# Shaping a nanobody against a MutS-like domain

The target is a bacterial protein containing a domain like the N-terminal domain of the DNA mismatch repair protein MutS. The site spans several strands, adjoining loops and part of a helix, and the binder is a 126-residue nanobody. All structures and outcomes here are computed, with no binding measured.

Target sequence: MIAKKLINRYKELKQQVPDCILVMQVGIFMQVMNDDAHTIAELTGLQLQMGGDVNQPVVVGGFPHSGLNKYVGLLVREGHSVAVALQDEQKERHIREIIRVEIQKL

Starting nanobody: QVQLQESGGGLVQAGGSLRLSCAASGGTFRIYVMAWFRQAPGKAREFAAGIDVGDGAPDYEDSVKGRFTISRDNAKNTMYLQMNSLKPEDTAVYYCAAATNASTWGPDDESIYDYWGKGTQVTVSS

Numbering is sequential along each chain rather than by an antibody scheme. Each mutant alters the running best, initially the starting nanobody, in its binding loops (CDRs).

## CDR3 and the edge of CDR2

The first mutant is S103D/D109Y. Binder S103 hydrogen-bonds to the target backbone at Q47 and G62, while D109 grazes target Q49. The pair seems to diminish predicted affinity greatly, and no reliable pose emerges. Aspartate may fit poorly because it cannot donate hydrogen bonds as serine does, though neither change is isolated.

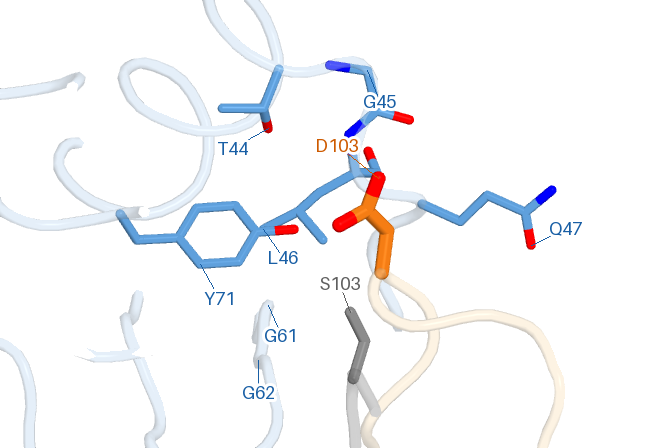
S103D overlaid on the earlier pose near target Q47 and G62, with the old side chain gray, the new one orange and target residues blue. In every panel, a dashed line is a polar contact in that particular model; a bond that most other predictions lack is treated as absent in the text.

A102S/T104A/W105Y alters two residues resting on target F29 and a tryptophan touching target A3, I7, G51, V58 and V60. Under these changes, the interface is expected to weaken. A104 forms backbone hydrogen bonds with target G62 and F63, and Y105 bonds to target Q31 and Q49. However, S102 makes only glancing contact and binder Y32 leaves target P64, losses that may outweigh the gains.

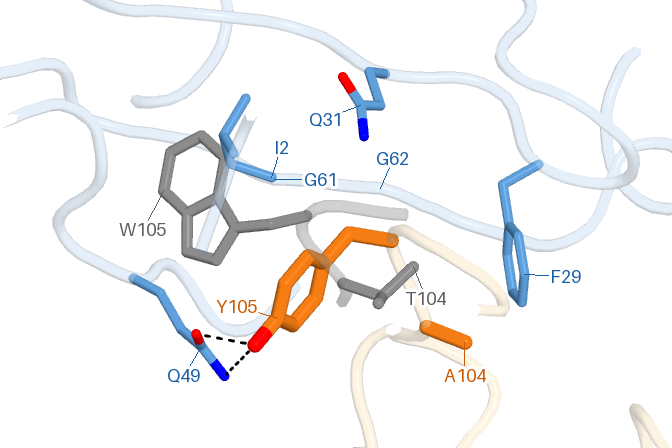
W105Y and T104A near target F29, Q31 and Q49, with the old binder overlaid on the new pose.

In A57L/G106S, the original alanine just reaches target I28, and the glycine brushes target V26 and Q31. Predicted affinity improves, and this mutant becomes the running best. L57 lies against target I28 and H65, while S106 only skims target F29. Binder D55 gains a hydrogen bond to target H65, and D59 a salt bridge to target K91, although A102 loses its packing. Leucine's larger nonpolar surface plausibly helps, but the two changes share the credit.

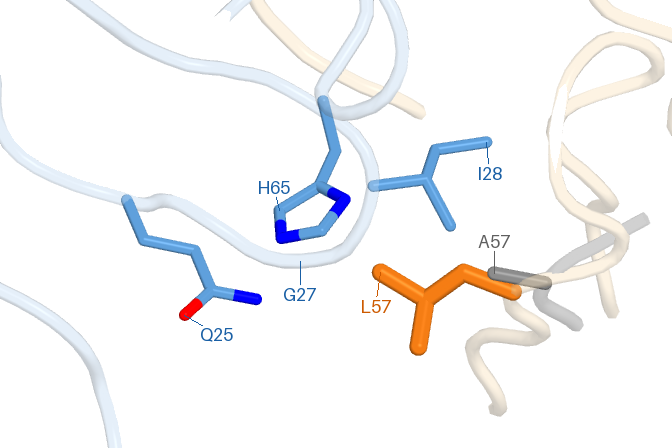
A57L beside target Q25, G27, I28 and H65.

## CDR3 and CDR1 along the strands

A99L/T104A replaces an alanine with no steady contact and a threonine that touches target F29 and now pairs with the backbone of target G62 and F63. With both in place, the binder roughly matches the running best in predicted affinity and is not carried forward. L99 reaches F29, and A104 keeps the threonine's contacts, suggesting that the hydroxyl is dispensable.

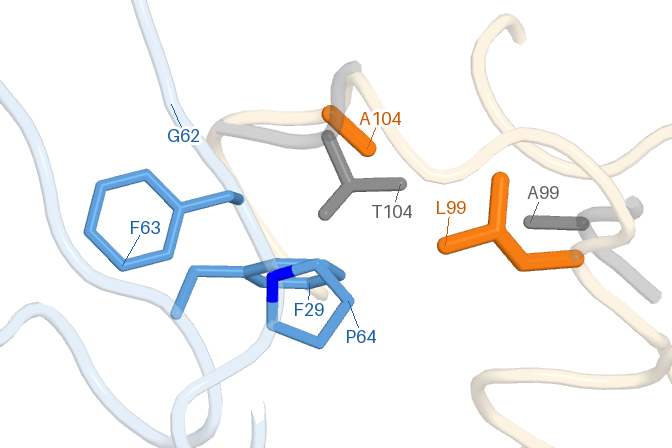
T104A and A99L near target F29, G62 and F63.

Next comes W105Y/D108G. W105 now rests on target Q49 and bonds through its backbone to target Q31, while D108 has no lasting contact. The pair seems to lower computed affinity. Y105 adds a hydrogen bond to Q49 and packing against target I2 and G62, so the contacts do not explain the decline. Glycine may loosen the loop.

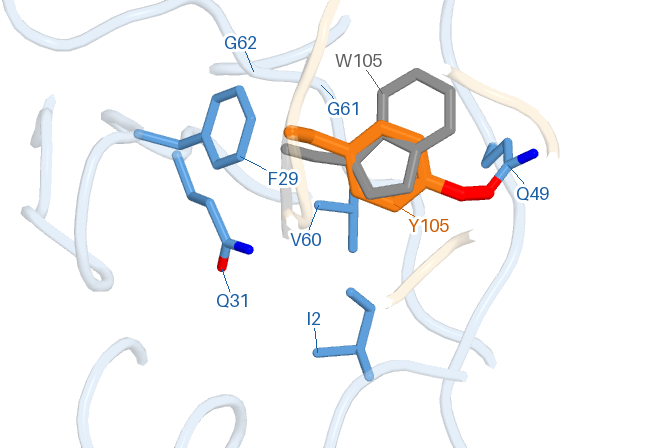
W105Y among target I2, Q31, Q49 and G62.

Y32N/S103K replaces a ring lying on target P64 and a serine bonded to the backbone of target Q47. The modelled interface becomes weaker. N32 scarcely reaches P64, K103 touches Q47 without the hydrogen bond, and binder T104 loses its bond to target G62. Lost ring packing and lost hydrogen bonding could both contribute.

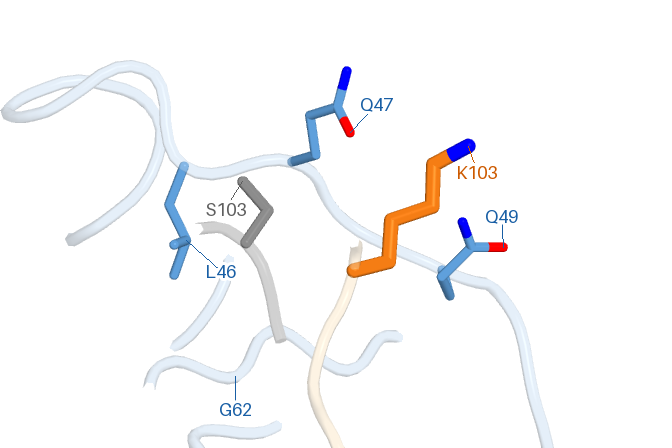
S103K near target L46, Q47 and G62.

Y32I/S103T puts branched side chains at the same contacts with target P64 and Q47. Predicted affinity is sharply reduced. I32 still meets P64, but T103 trades the Q47 bond for contact with target F29, and binder T104 loses its bond to target F63. A hydroxyl alone may not suffice at 103, where an added methyl could shift the loop.

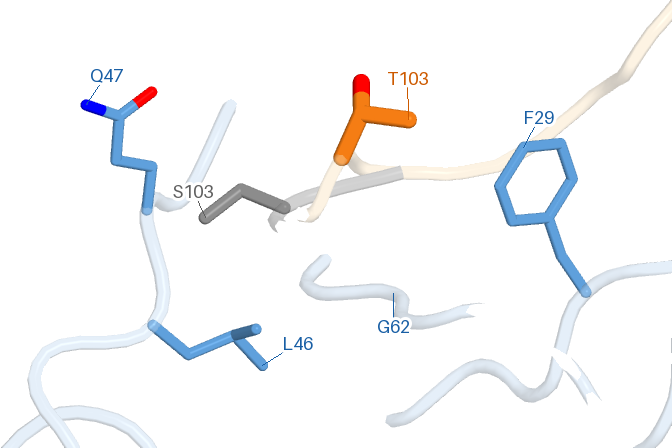
S103T near target F29, Q47 and G62.

## Around the target helix

In V33I/L57P, the original valine touches target I28, F29 and P64, and the leucine touches target I28 and H65. The mutant is predicted to fall far short of the running best, with no dependable pose. Proline may distort CDR2 while removing leucine's packing, or isoleucine may crowd a snug site.

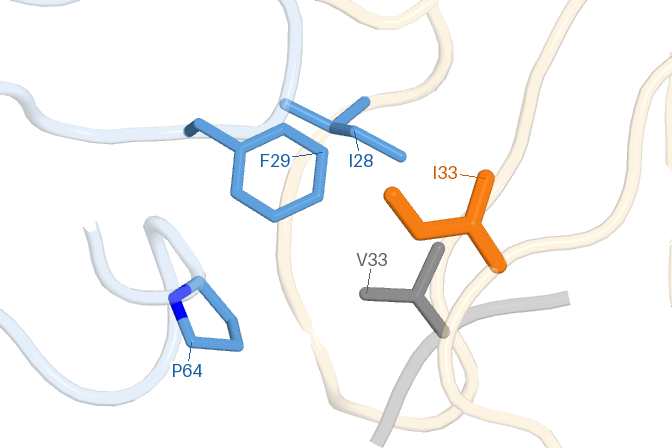
V33I beside target I28, F29 and P64.

D52E/P107M alters a proline resting on target F29 and an aspartate that hydrogen-bonds to the backbone of target H65 and S66 and to the S66 side chain. The pair seems to cut predicted affinity severely, leaving the binder's placement uncertain. Aspartate is well suited to accepting bonds from exposed helix amides, and glutamate may be too long for that geometry.

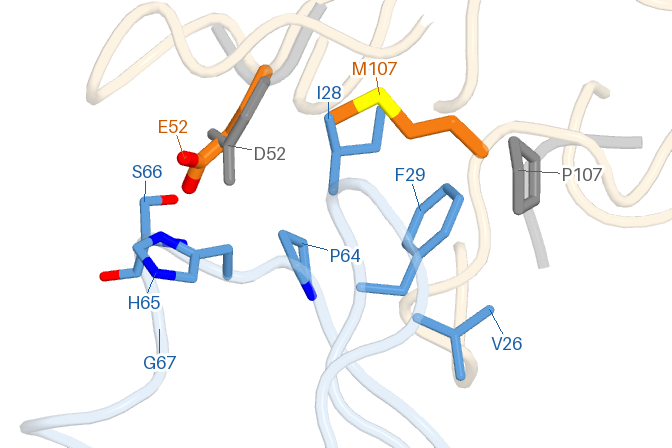
D52E and P107M overlaid on the earlier pose near target F29, H65 and S66.

V33P/D52E lengthens the same helix-binding aspartate and replaces the valine on target I28, F29 and P64. The interface is expected to become much weaker, again without a trustworthy pose. The repetition casts suspicion on glutamate, although proline could disturb CDR1 independently.

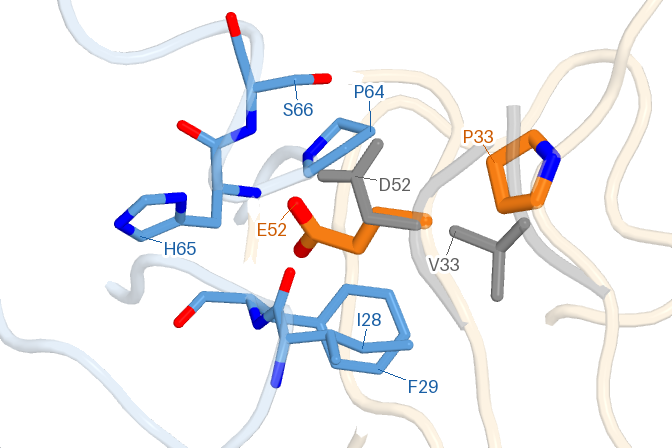
D52E and V33P overlaid on the earlier pose near target I28, P64, H65 and S66.

G54Y/D55S/S103V replaces a glycine grazing target S66, an aspartate bonded to target H65 and S66, and the serine bonded to target Q47. Computed affinity is greatly reduced, and new contacts cannot be assigned. Added bulk at 54, shorter reach at 55 and the missing hydroxyl at 103 are all possible causes.

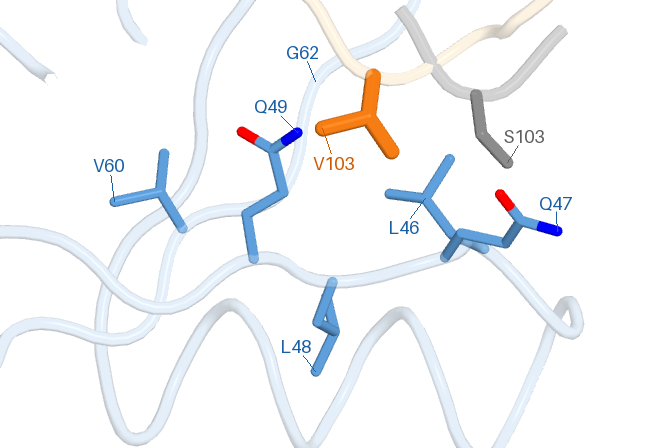
S103V near target Q47, Q49 and G62.

In I51P/D52V, the original isoleucine lightly contacts target I28, while the aspartate holds target H65 and S66. This binder is predicted to underperform the running best by a wide margin and finds no convincing pose. Valine's side chain cannot accept hydrogen bonds, and proline may deform the neighboring backbone.

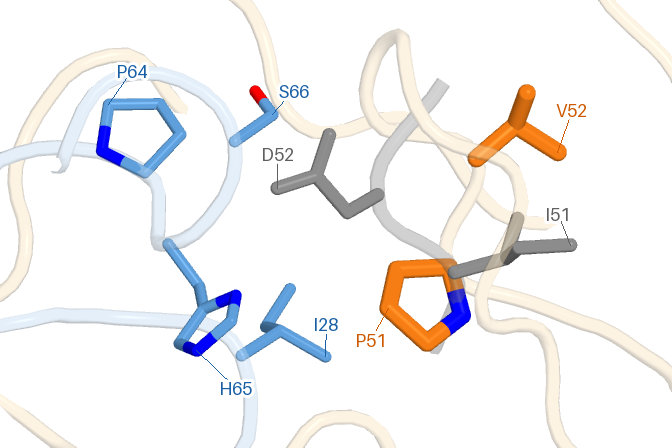
D52V and I51P near target I28, H65 and S66.

## The CDR3 tip and its neighboring loops

T104A/W105Y/P107A replaces the threonine and proline on target F29 and the tryptophan at target Q31 and Q49. Together the changes seem to enhance predicted affinity, and the mutant becomes the running best. A104 keeps the backbone pairing, Y105 fits against target I2, Q31, Q49 and V60 while hydrogen-bonding to Q49, and A107 meets target I28. Binder N101 also bonds to target Q47. Since T104A and W105Y both appeared in less favorable mutants, their value probably depends on the surrounding loop, which removing proline may help to settle.

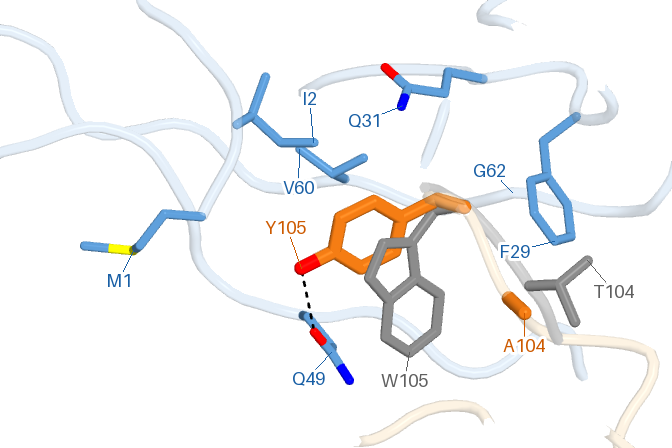
W105Y and T104A among target I2, F29, Q31, Q49 and V60.

In P58T/A99L/N101R, the original proline brushes target I28, the alanine has no steady partner, and the asparagine bonds to target Q47. The modelled interface becomes neither clearly stronger nor weaker, so the running best stays. T58 remains peripheral, L99 reaches target F29, and R101 makes no stable contact. The new packing may offset the lost bond, or both may matter little.

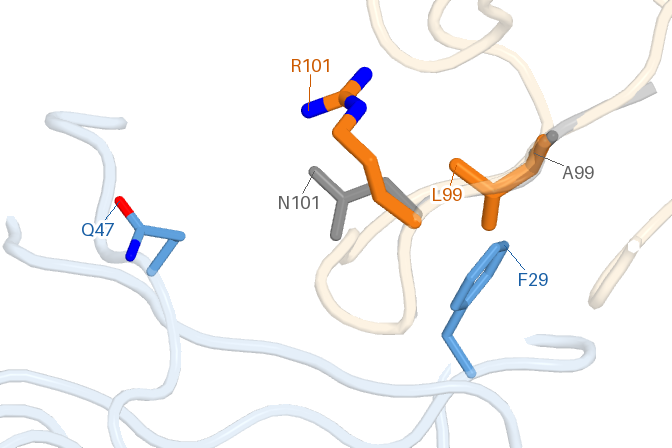
A99L and N101R with target F29 and Q47.

D52H/S103I replaces the side chains bonded to the target backbone at H65, S66 and Q47. Predicted affinity drops steeply, and the pose is unresolved. Both replacements are bulkier, and probably neither can reproduce those close polar contacts.

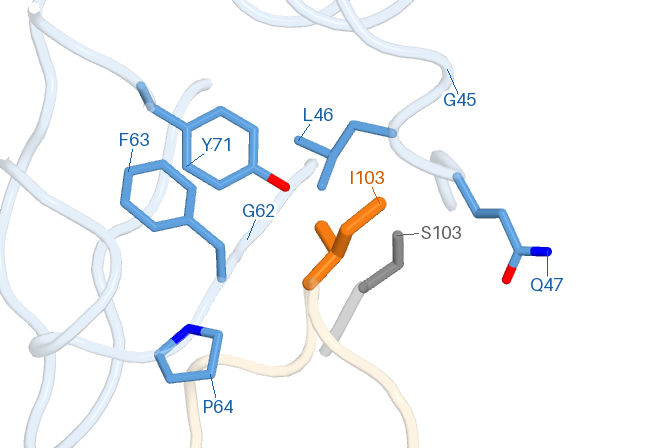
S103I overlaid on the earlier pose near target Q47, G62 and F63.

D52S/Y105Q alters the aspartate at target H65 and S66 and the tyrosine spanning target I2, Q31, Q49 and V60. The mutant trails far behind the running best in computed affinity. S52 loses the helix hydrogen bonds, while Q105 keeps its backbone bond to Q31 but loses I2 and the Q49 hydrogen bond. Polarity alone seems insufficient at one or both positions.

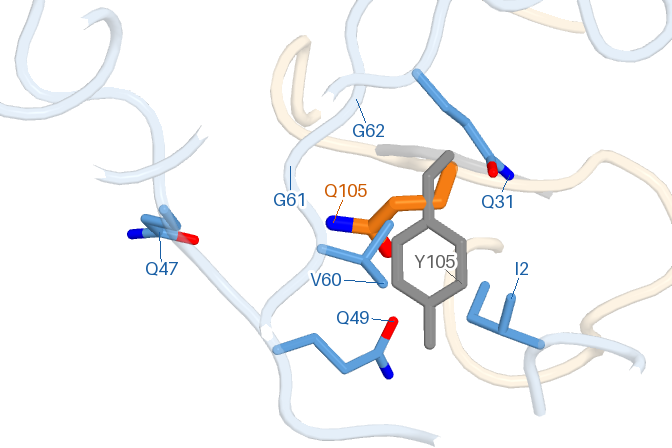
Y105Q near target I2, Q31, Q49 and V60.

Y32G/L57N/Y105F replaces the ring on target P64, the leucine on target I28 and H65, and the tyrosine bonded to target Q49. The changes seem to diminish predicted affinity greatly. G32 loses steady contact, N57 makes only slight contact, and F105 retains much of the packing without the Q49 bond. Losses across all three loops probably add up.

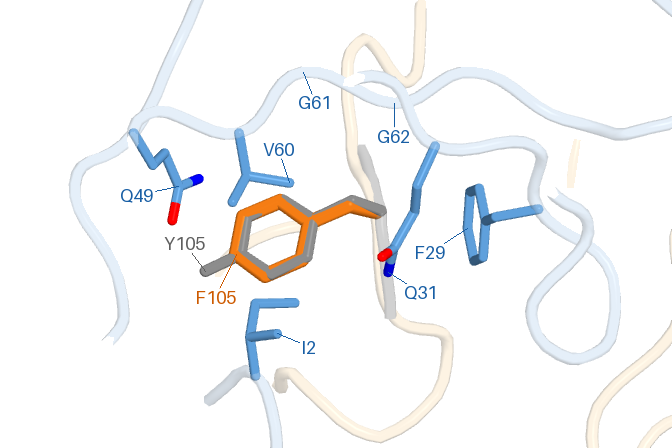
Y105F near target I2, Q49, V60 and G62.

## The whole interface

The best design carries A57L/T104A/W105Y/G106S/P107A. It is predicted to bind far better than the start, with a confidently modelled interface.

Final nanobody: QVQLQESGGGLVQAGGSLRLSCAASGGTFRIYVMAWFRQAPGKAREFAAGIDVGDGLPDYEDSVKGRFTISRDNAKNTMYLQMNSLKPEDTAVYYCAAATNASAYSADDESIYDYWGKGTQVTVSS

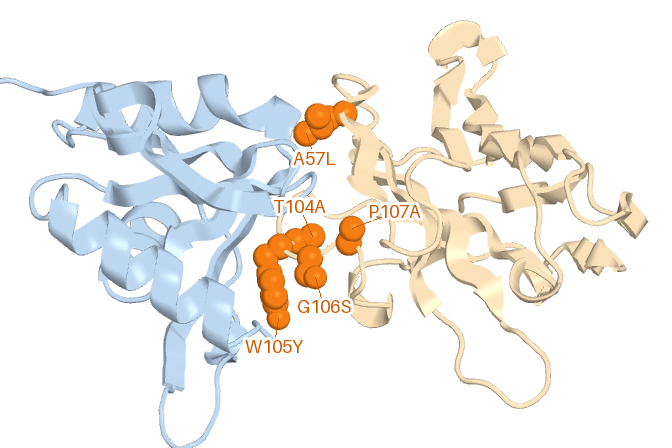
The final complex, with the target pale blue, the binder pale orange and side chains that differ from the start as orange spheres.

The predictions favor short polar side chains where the target offers its backbone: aspartate at binder 52, supported by D55, for target H65 and S66, and serine at binder 103 for target Q47. Alanine at binder 104 suffices for backbone pairing with target G62 and F63.

Around these bonds, they favor nonpolar packing. Binder V33, L57, A107 and I112 cover target I28 and F29, and binder Y32 covers target P64. In a suitable loop, tyrosine at binder 105 offers both a ring and a hydrogen bond to target Q49, while binder D59 complements the charge of target K91.

Because every mutant combines changes, these preferences remain inferences. The predictions argue most consistently against replacing binder D52 or S103. They also discourage shrinking Y32 or introducing proline at binder positions 33, 51 or 57.